# Mutating a minibinder against a Burkholderia XRE family regulator

The binder covers a largely helical surface toward the C-terminus of an XRE family transcriptional regulator from Burkholderia. Hydrophobic side chains fill the middle of this patch, and acidic ones line one edge.

Target sequence: MADTIEQIRWRNFEFLFQQFKDDLRRGDPGAPDRGMLKKFAERLDLNPIYLSQINNHRKVIGTETADKIEKRLNLEPGWMDTDHSLESLADNDDARAFNEAVMALYAQAPEASKSALLKIFSALVAGKPLDQIK

Starting binder, 79 residues in three helices: SLSAPEALERLRRRIRNRYANAELSGEQREALERFQRAAERLIEAFRSGEASPEEIARLIEEWARDLLGLFQAFPELLQ

The two are predicted to dock like this:
């Protein structure tokens, strides 16, 4: 049974908000959660009280608001209506997402390119960038 | 199990979306742009069905090189 559009939009909003918080913490690792929703509302050009109601599931995300979020964050039209949850679950481990792509590509790769793919796999296993992998 | 172009497109979108609203250094932005372009070229080559095995191999090598550059610019991706 597929989720409703309202549930999909709320989950996508939560993901985008978490991404926004992570980006702020990249510049200030100790930044508290307090005030981040207001900053996100400013980024989206939305009323902070309205966004708080969305965040607490007291208001649904209507089509006009979904379109505005997509435009403000440079997402493809319809992104807010698409179920990205499988991608988000796979994101618990970024190395897993990369490994999936490398293994799928390896299955179809010409033989001459397979050594390059094995270097990527080695980096994923080692958790290290290229210039430390021979 | 996904096909190579489907897996590549899923990864390309994941990385694009992860950093779509991040404030990036010039080096990070360049690494991201290179990775995105390499992924797009490789995906197109697979989907066209007209690329030679030699062209596919070259594009894979470019993609792999740019992916490793991405890991250097964004080490958190390996955590």
């Amino acid at each position: 049974m597929a989720d409703t559009i309202e549930q999909i939009r709320w989950r996508n909003f939560e993901f985008l908000f978490q991404q926004f918080k992570d980006d702020l913490r990249r510049g200030d690792p100790g930044a508290p959660d307090r005030g981040m929703l207001k900053k996100f509302a400013e980024r989206l050009d939305l009323n902070p009280i309205y966004l708080s109601q969305i965040n607490n599931h007291r208001k649904v995300i209507g089509t006009e608001t979904a379109d505005k979020i997509e435009k403000r964050l440079n997402l493809e039209p319809g992104w807010m209506d698409t179920d990205h949850s499988l991608e988000s679950l796979a994101d618990n481990d970024d190395a897993r997402a990369f490994n999936e792509a490398v293994m799928a590509l390896y299955a179809q790769a010409p033989e001459a390119s397979k050594s390059a793919l094995l270097k990527i796999f080695s980096a994923l296993v080692a958790g290290k960038p290229l210039d430390q992998i021979k | 199990s996904l096909s190579a172009p489907e897996a590549l497109e899923r990864l390309r979108r994941r990385i694009r979306n992860r950093y779509a609203n991040a404030e990036l250094s010039g080096e990070q932005r360049e690494a991201l742009e290179r990775f995105q372009r390499a992924a797009e070229r490789l995906i197109e080559a697979f989907r066209s069905g007209e690329a030679s095995p030699e062209e596919i191999a070259r594009l894979i090598e470019e993609w792999a090189r740019d992916l490793l550059g991405l890991f250097q610019a964004f080490p958190e991706l390996l955590q």

At the start, binder Leu11, Ile60, Trp63, Leu67 and Phe71 lie across a hydrophobic face that includes target Phe98, Leu105, Leu117, Ile120 and Leu124. Binder Arg14 and Arg18 both pair with target Asp94.

No experiment stands behind these structures or binding outcomes; all are computed predictions. Each design mutates the template, meaning the best binder so far, and is compared with it.

## Design 1: Arg16Tyr/Arg18Tyr/Tyr19Arg

Think of Arg16Tyr/Arg18Tyr/Tyr19Arg as a large downgrade to predicted binding. In the template, Arg16 hydrogen-bonds to the backbone of target Asn74, Arg18 pairs with target Asp94, and Tyr19 only grazes the target. The mutant cannot be placed reliably. Losing the salt bridge is a plausible cause, though the three changes are confounded.

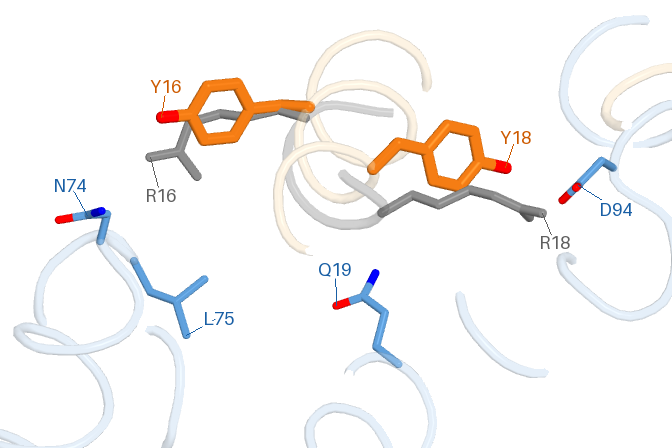
Arg18Tyr and Arg16Tyr overlaid on the template pose, with old side chains gray, new ones orange, and target Gln19, Asn74, Leu75 and Asp94 blue. These views use one predicted model apiece and draw its polar contacts as dashes; the discussion ignores those that don't recur across predictions.

## Design 2: Leu77Ile

With Leu77Ile, predicted binding worsens. Either isomer in this C-terminal loop rests against target Phe98, so the local contact does not explain the drop. Farther away, binder Arg13 and Arg14 lose salt bridges to target Glu87 and Asp91, respectively.

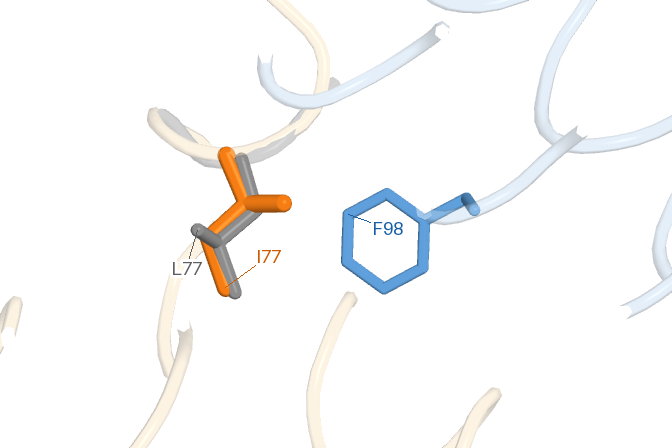
Leu77Ile beside target Phe98.

## Design 3: Arg14Phe/Glu54Lys/Trp63Phe

The computed verdict on Arg14Phe/Glu54Lys/Trp63Phe is sharply reduced binding. No dependable bound arrangement emerges. Phenylalanine cannot replace Arg14's salt bridges to target Asp91 and Asp94, and it offers less surface than Trp63 to target Val102, Leu105 and Leu117. Either loss could matter, while binder Glu54 has no stable contact to lose.

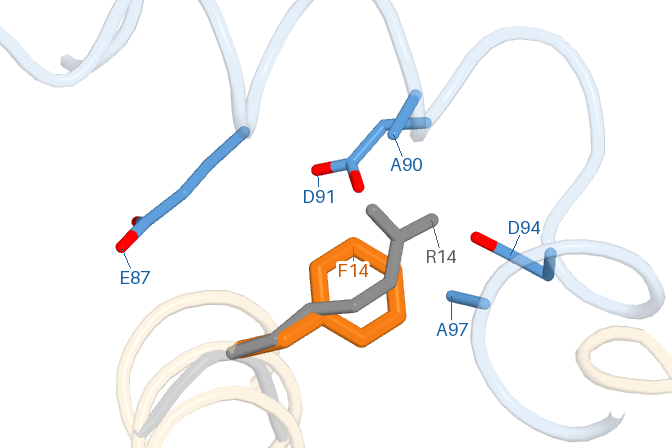
Arg14Phe overlaid on the template pose near target Glu87, Asp91 and Asp94.

## Design 4: Ala57Ser/Ile60Leu/Phe71Ile

Think of Ala57Ser/Ile60Leu/Phe71Ile as a major setback for modelled binding. Along the template's third helix, Ala57 meets target Pro110, Ile60 reaches target Leu105 and Leu117, and Phe71 spans target Phe98 and Leu124. The mutant's placement is uncertain, perhaps because several packing points change shape at once.

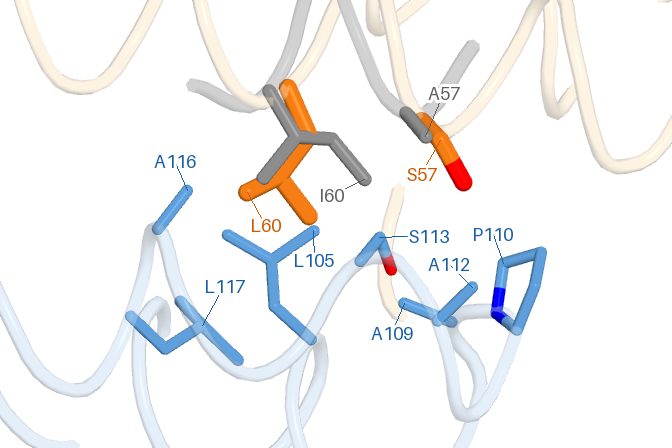
Ile60Leu and Ala57Ser near target Leu105, Pro110, Ser113 and Leu117.

## Design 5: Asn21Gly/Ile60Ala/Leu77Ile

With Asn21Gly/Ile60Ala/Leu77Ile, predicted binding improves, and this becomes the template. Ala60 keeps target Leu105 and Leu117 but releases Ala109 and Ser113. In the binder's loops, Gly21 only brushes target Leu73, where asparagine packed, and Ile77 has no consistent partner.

The binder shifts, pairing its Arg16 with target Glu76 and its Asn17 with target Glu87. Smaller side chains may permit this reseating, but no single mutation earns the credit, and Leu77Ile alone is unfavorable.

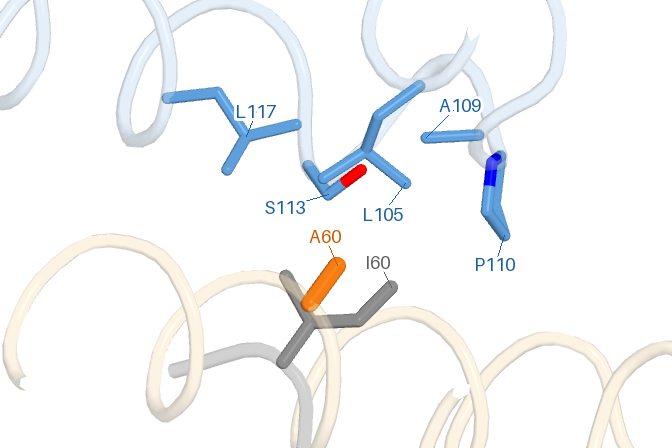
Ile60Ala near target Leu105, Ala109, Ser113 and Leu117.

## Design 6: Arg14Pro

The verdict on Arg14Pro is greatly reduced predicted binding. From the first helix, Arg14 hydrogen-bonds with target Glu87 and forms a salt bridge with target Asp94, whereas proline holds no lasting contact. It lacks both the charge and a backbone amide hydrogen, so it probably disturbs the helix too.

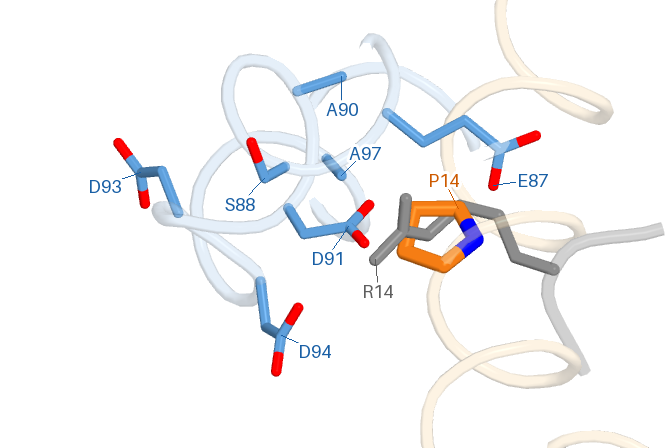
Arg14Pro near target Glu87, Asp93 and Asp94.

## Design 7: Ala20Tyr/Ala64Trp/Gly69Ile

Think of Ala20Tyr/Ala64Trp/Gly69Ile as a steep downgrade to expected binding. Binder loop position 20 trades target Trp79 for Asn74, and position 69 stays off the interface. Trp64 keeps alanine's partners, target Ile120 and Phe121, and extends to others including Phe98 and Leu124. The binder moves, however, and its Ala7 leaves target Ala101. The indole may wedge it out of a better fit.

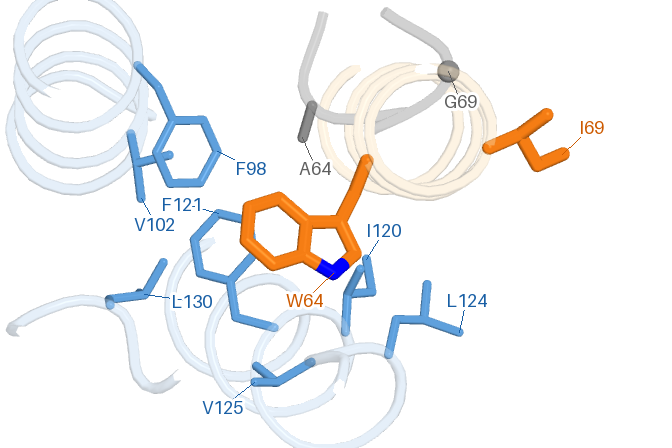
Ala64Trp and Gly69Ile with target Phe98, Ile120, Phe121 and Leu124.

## Design 8: Leu67Val

For Leu67Val, the modelled consequence is better binding, and the mutation is carried forward. This third-helix position retains target Phe98 and exchanges Leu124 for Ile120. Binder Ile15 and Arg18 gain packing against target Phe98 and Asp94, respectively, suggesting that the shorter side chain lets the first helix settle in.

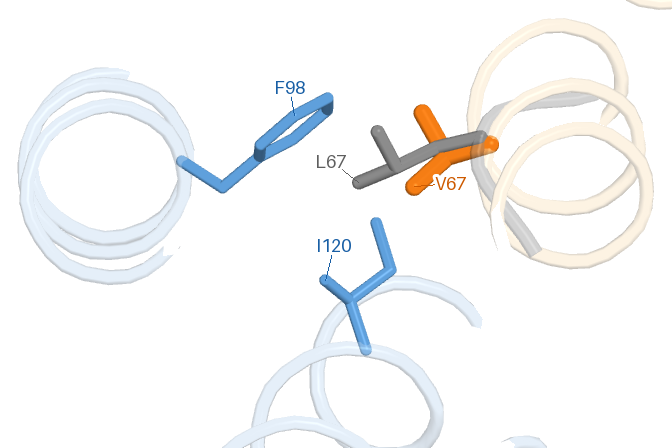
Leu67Val beside target Phe98 and Ile120.

## Design 9: Ile15Met/Leu68Ile/Phe71Trp

The predicted verdict on Ile15Met/Leu68Ile/Phe71Trp is reduced binding. Met15 adds target Asp94 to its Phe98 contact, Ile68 loses target Lys119, and Trp71 swaps target Ala123 for Leu130. Binder Leu78 also lets go of target Leu124 and Gly127. The larger ring might crowd the binder's tail, although its effect is not isolated.

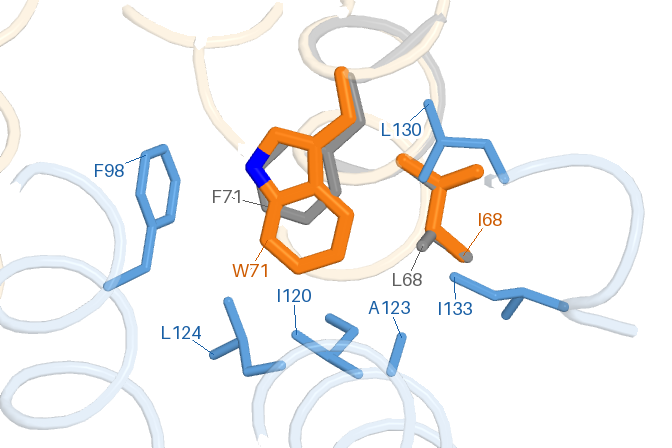
Phe71Trp and Leu68Ile near target Phe98, Ile120, Leu124 and Leu130.

## Design 10: Phe46Tyr

Think of Phe46Tyr as a downgrade to computed binding. Both rings reach from the second helix to target Leu105. The contacts offer no clear explanation, though a hydroxyl may be costly to bury beside this nonpolar surface.

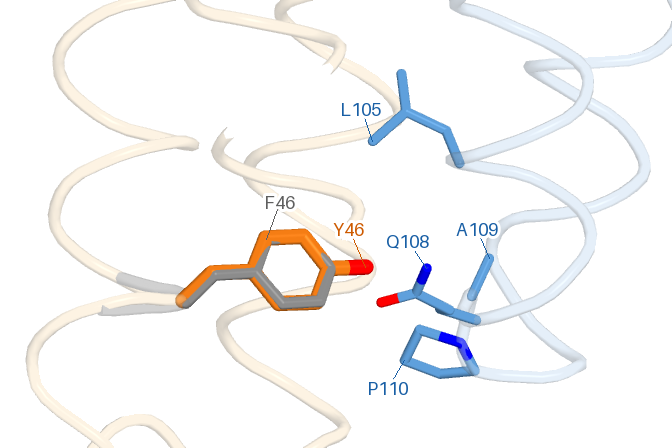
Phe46Tyr near target Leu105, Gln108, Ala109 and Pro110.

## Design 11: Phe71Leu

With Phe71Leu, binding is predicted to weaken. Phenylalanine touches target Phe98, Ile120, Ala123 and Leu124, while leucine keeps only Phe98. The ring's reach appears useful for bridging these two target helices.

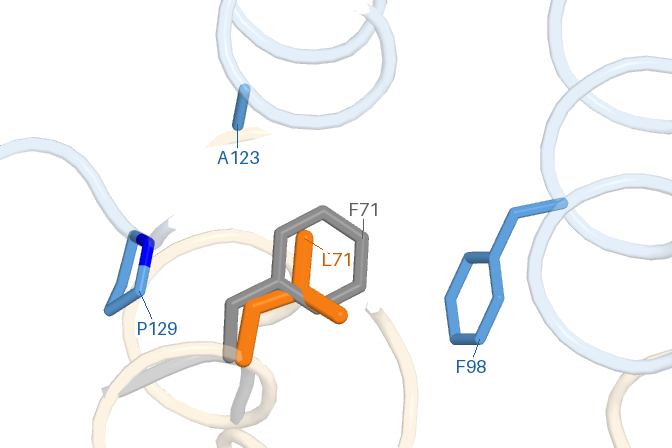
Phe71Leu with target Phe98, Ala123 and Pro129.

## Design 12: Leu11Ile/Ala57Phe/Ala60Gln

The verdict on Leu11Ile/Ala57Phe/Ala60Gln is essentially unchanged predicted binding, so the template stays. Ile11 loses target Ala101, Phe57 keeps target Pro110, and Gln60 leans on target Leu105, which alanine now only skims. Binder Trp63 gains packing and Arg10 gains a salt bridge, while Ala4 loses its hold on target Leu105 and Gln108. These changes may cancel.

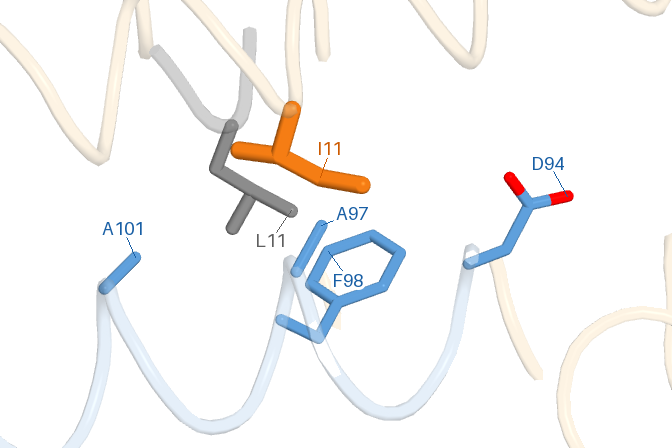
Leu11Ile near target Ala97, Phe98 and Ala101.

## Design 13: Arg18Tyr

Think of Arg18Tyr as a severe downgrade to predicted binding. The template's first-helix arginine lies against target Asp94 and pairs with its charge; with tyrosine, no trustworthy complex emerges. Made alone, this mutation supports the inference that the salt bridge matters.

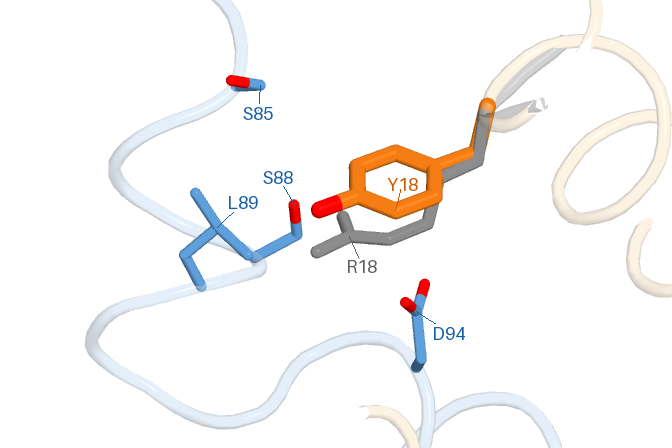
Arg18Tyr overlaid on the template pose near target Ser88, Leu89 and Asp94.

## Design 14: Arg18His

With Arg18His, modelled binding worsens greatly. Histidine hydrogen-bonds to target Asp94 and, through its backbone, to target Gln19, but the salt bridge disappears and some third-helix packing is lost. A shorter, mostly neutral side chain seems a poor substitute for arginine here.

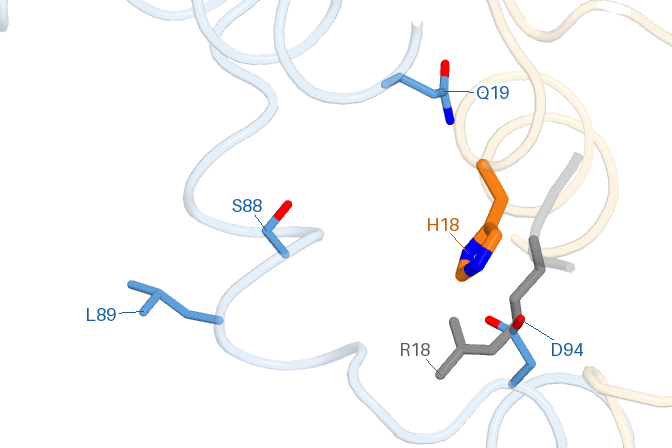
Arg18His near target Gln19, Leu89 and Asp94.

## Design 15: Leu78Trp

The computed verdict on Leu78Trp is much weaker binding. In the binder's tail, leucine nestles against target Leu124 and the Gly127, Lys128 and Pro129 loop. Tryptophan reaches only target Leu124 and Val125, probably because it is too bulky for that turn.

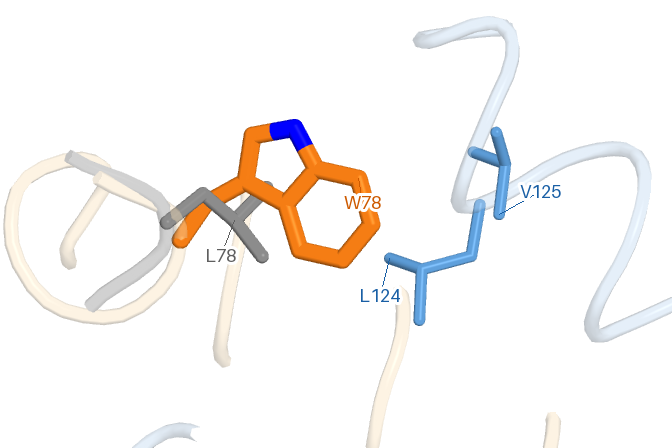
Leu78Trp beside target Leu124 and Val125.

## Design 16: Leu11Trp

Think of Leu11Trp as a large loss in expected binding. Leucine fits against target Ala97, Phe98 and Ala101. Tryptophan gives up Ala101, and binder Ile15 and Arg18 lose packing against target Phe98 and Asp94. The extra bulk may prop up this stretch of the first helix.

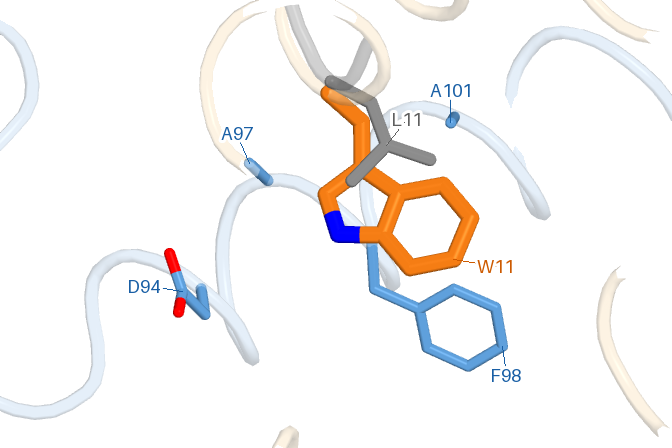
Leu11Trp near target Asp94, Ala97, Phe98 and Ala101.

## Design 17: Gly69Asn

With Gly69Asn, predicted binding improves, and the mutation joins the template. Neither residue holds a stable target contact, so the benefit is presumably indirect. Binder Arg10 gains a salt bridge to target Glu100, and binder Glu61 meets target Ser113. Replacing a flexible glycine may steady the third helix.

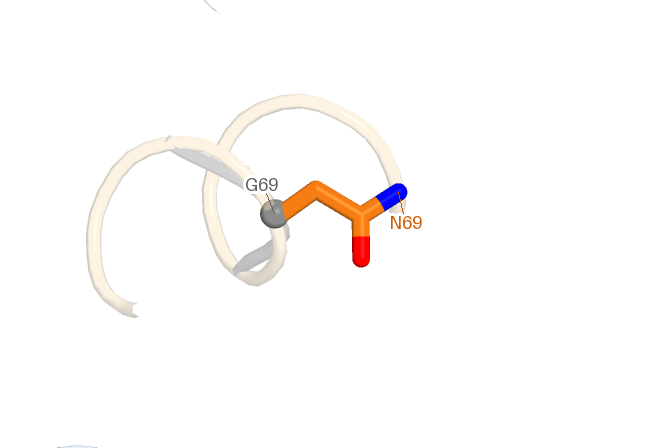
Gly69Asn, with no target residue close enough to draw.

## The resulting binder

The best design overall carries Asn21Gly/Ile60Ala/Leu67Val/Gly69Asn/Leu77Ile. It is predicted to bind far better than the starting binder, and its interface is modelled with confidence.

Final sequence: SLSAPEALERLRRRIRNRYAGAELSGEQREALERFQRAAERLIEAFRSGEASPEEIARLAEEWARDVLNLFQAFPEILQ

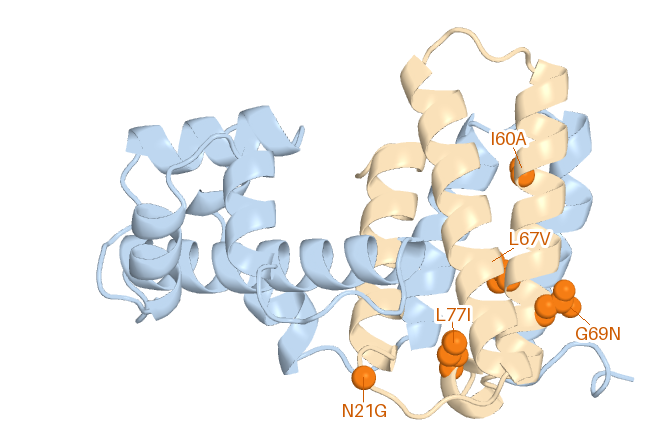
The whole final complex, with the target pale blue, the binder pale orange, and side chains that differ from the start as orange spheres.

## What this target wants from a binder

The predictions favor arginines at binder positions 14 and 18, both paired with target Asp94. The evidence is clearest at 18, where tyrosine and histidine each fare much worse on their own.

On the hydrophobic face, they favor closely sized nonpolar side chains. Binder Leu11, Val67 and Phe71 surround target Phe98, binder Phe46 and Trp63 cover target Leu105, and binder Leu78 fits the loop after target Leu124. Alanines at binder positions 60 and 64 suit the final fit, although these positions, like 63, change only alongside others. Away from the interface, asparagine is preferred to glycine at position 69.

The predictions argue against tryptophan at binder positions 11 and 78, proline at 14, tyrosine at 46 and leucine at 71. They favor a binder that keeps its charge pairs and fills the hydrophobic face without overpacking it.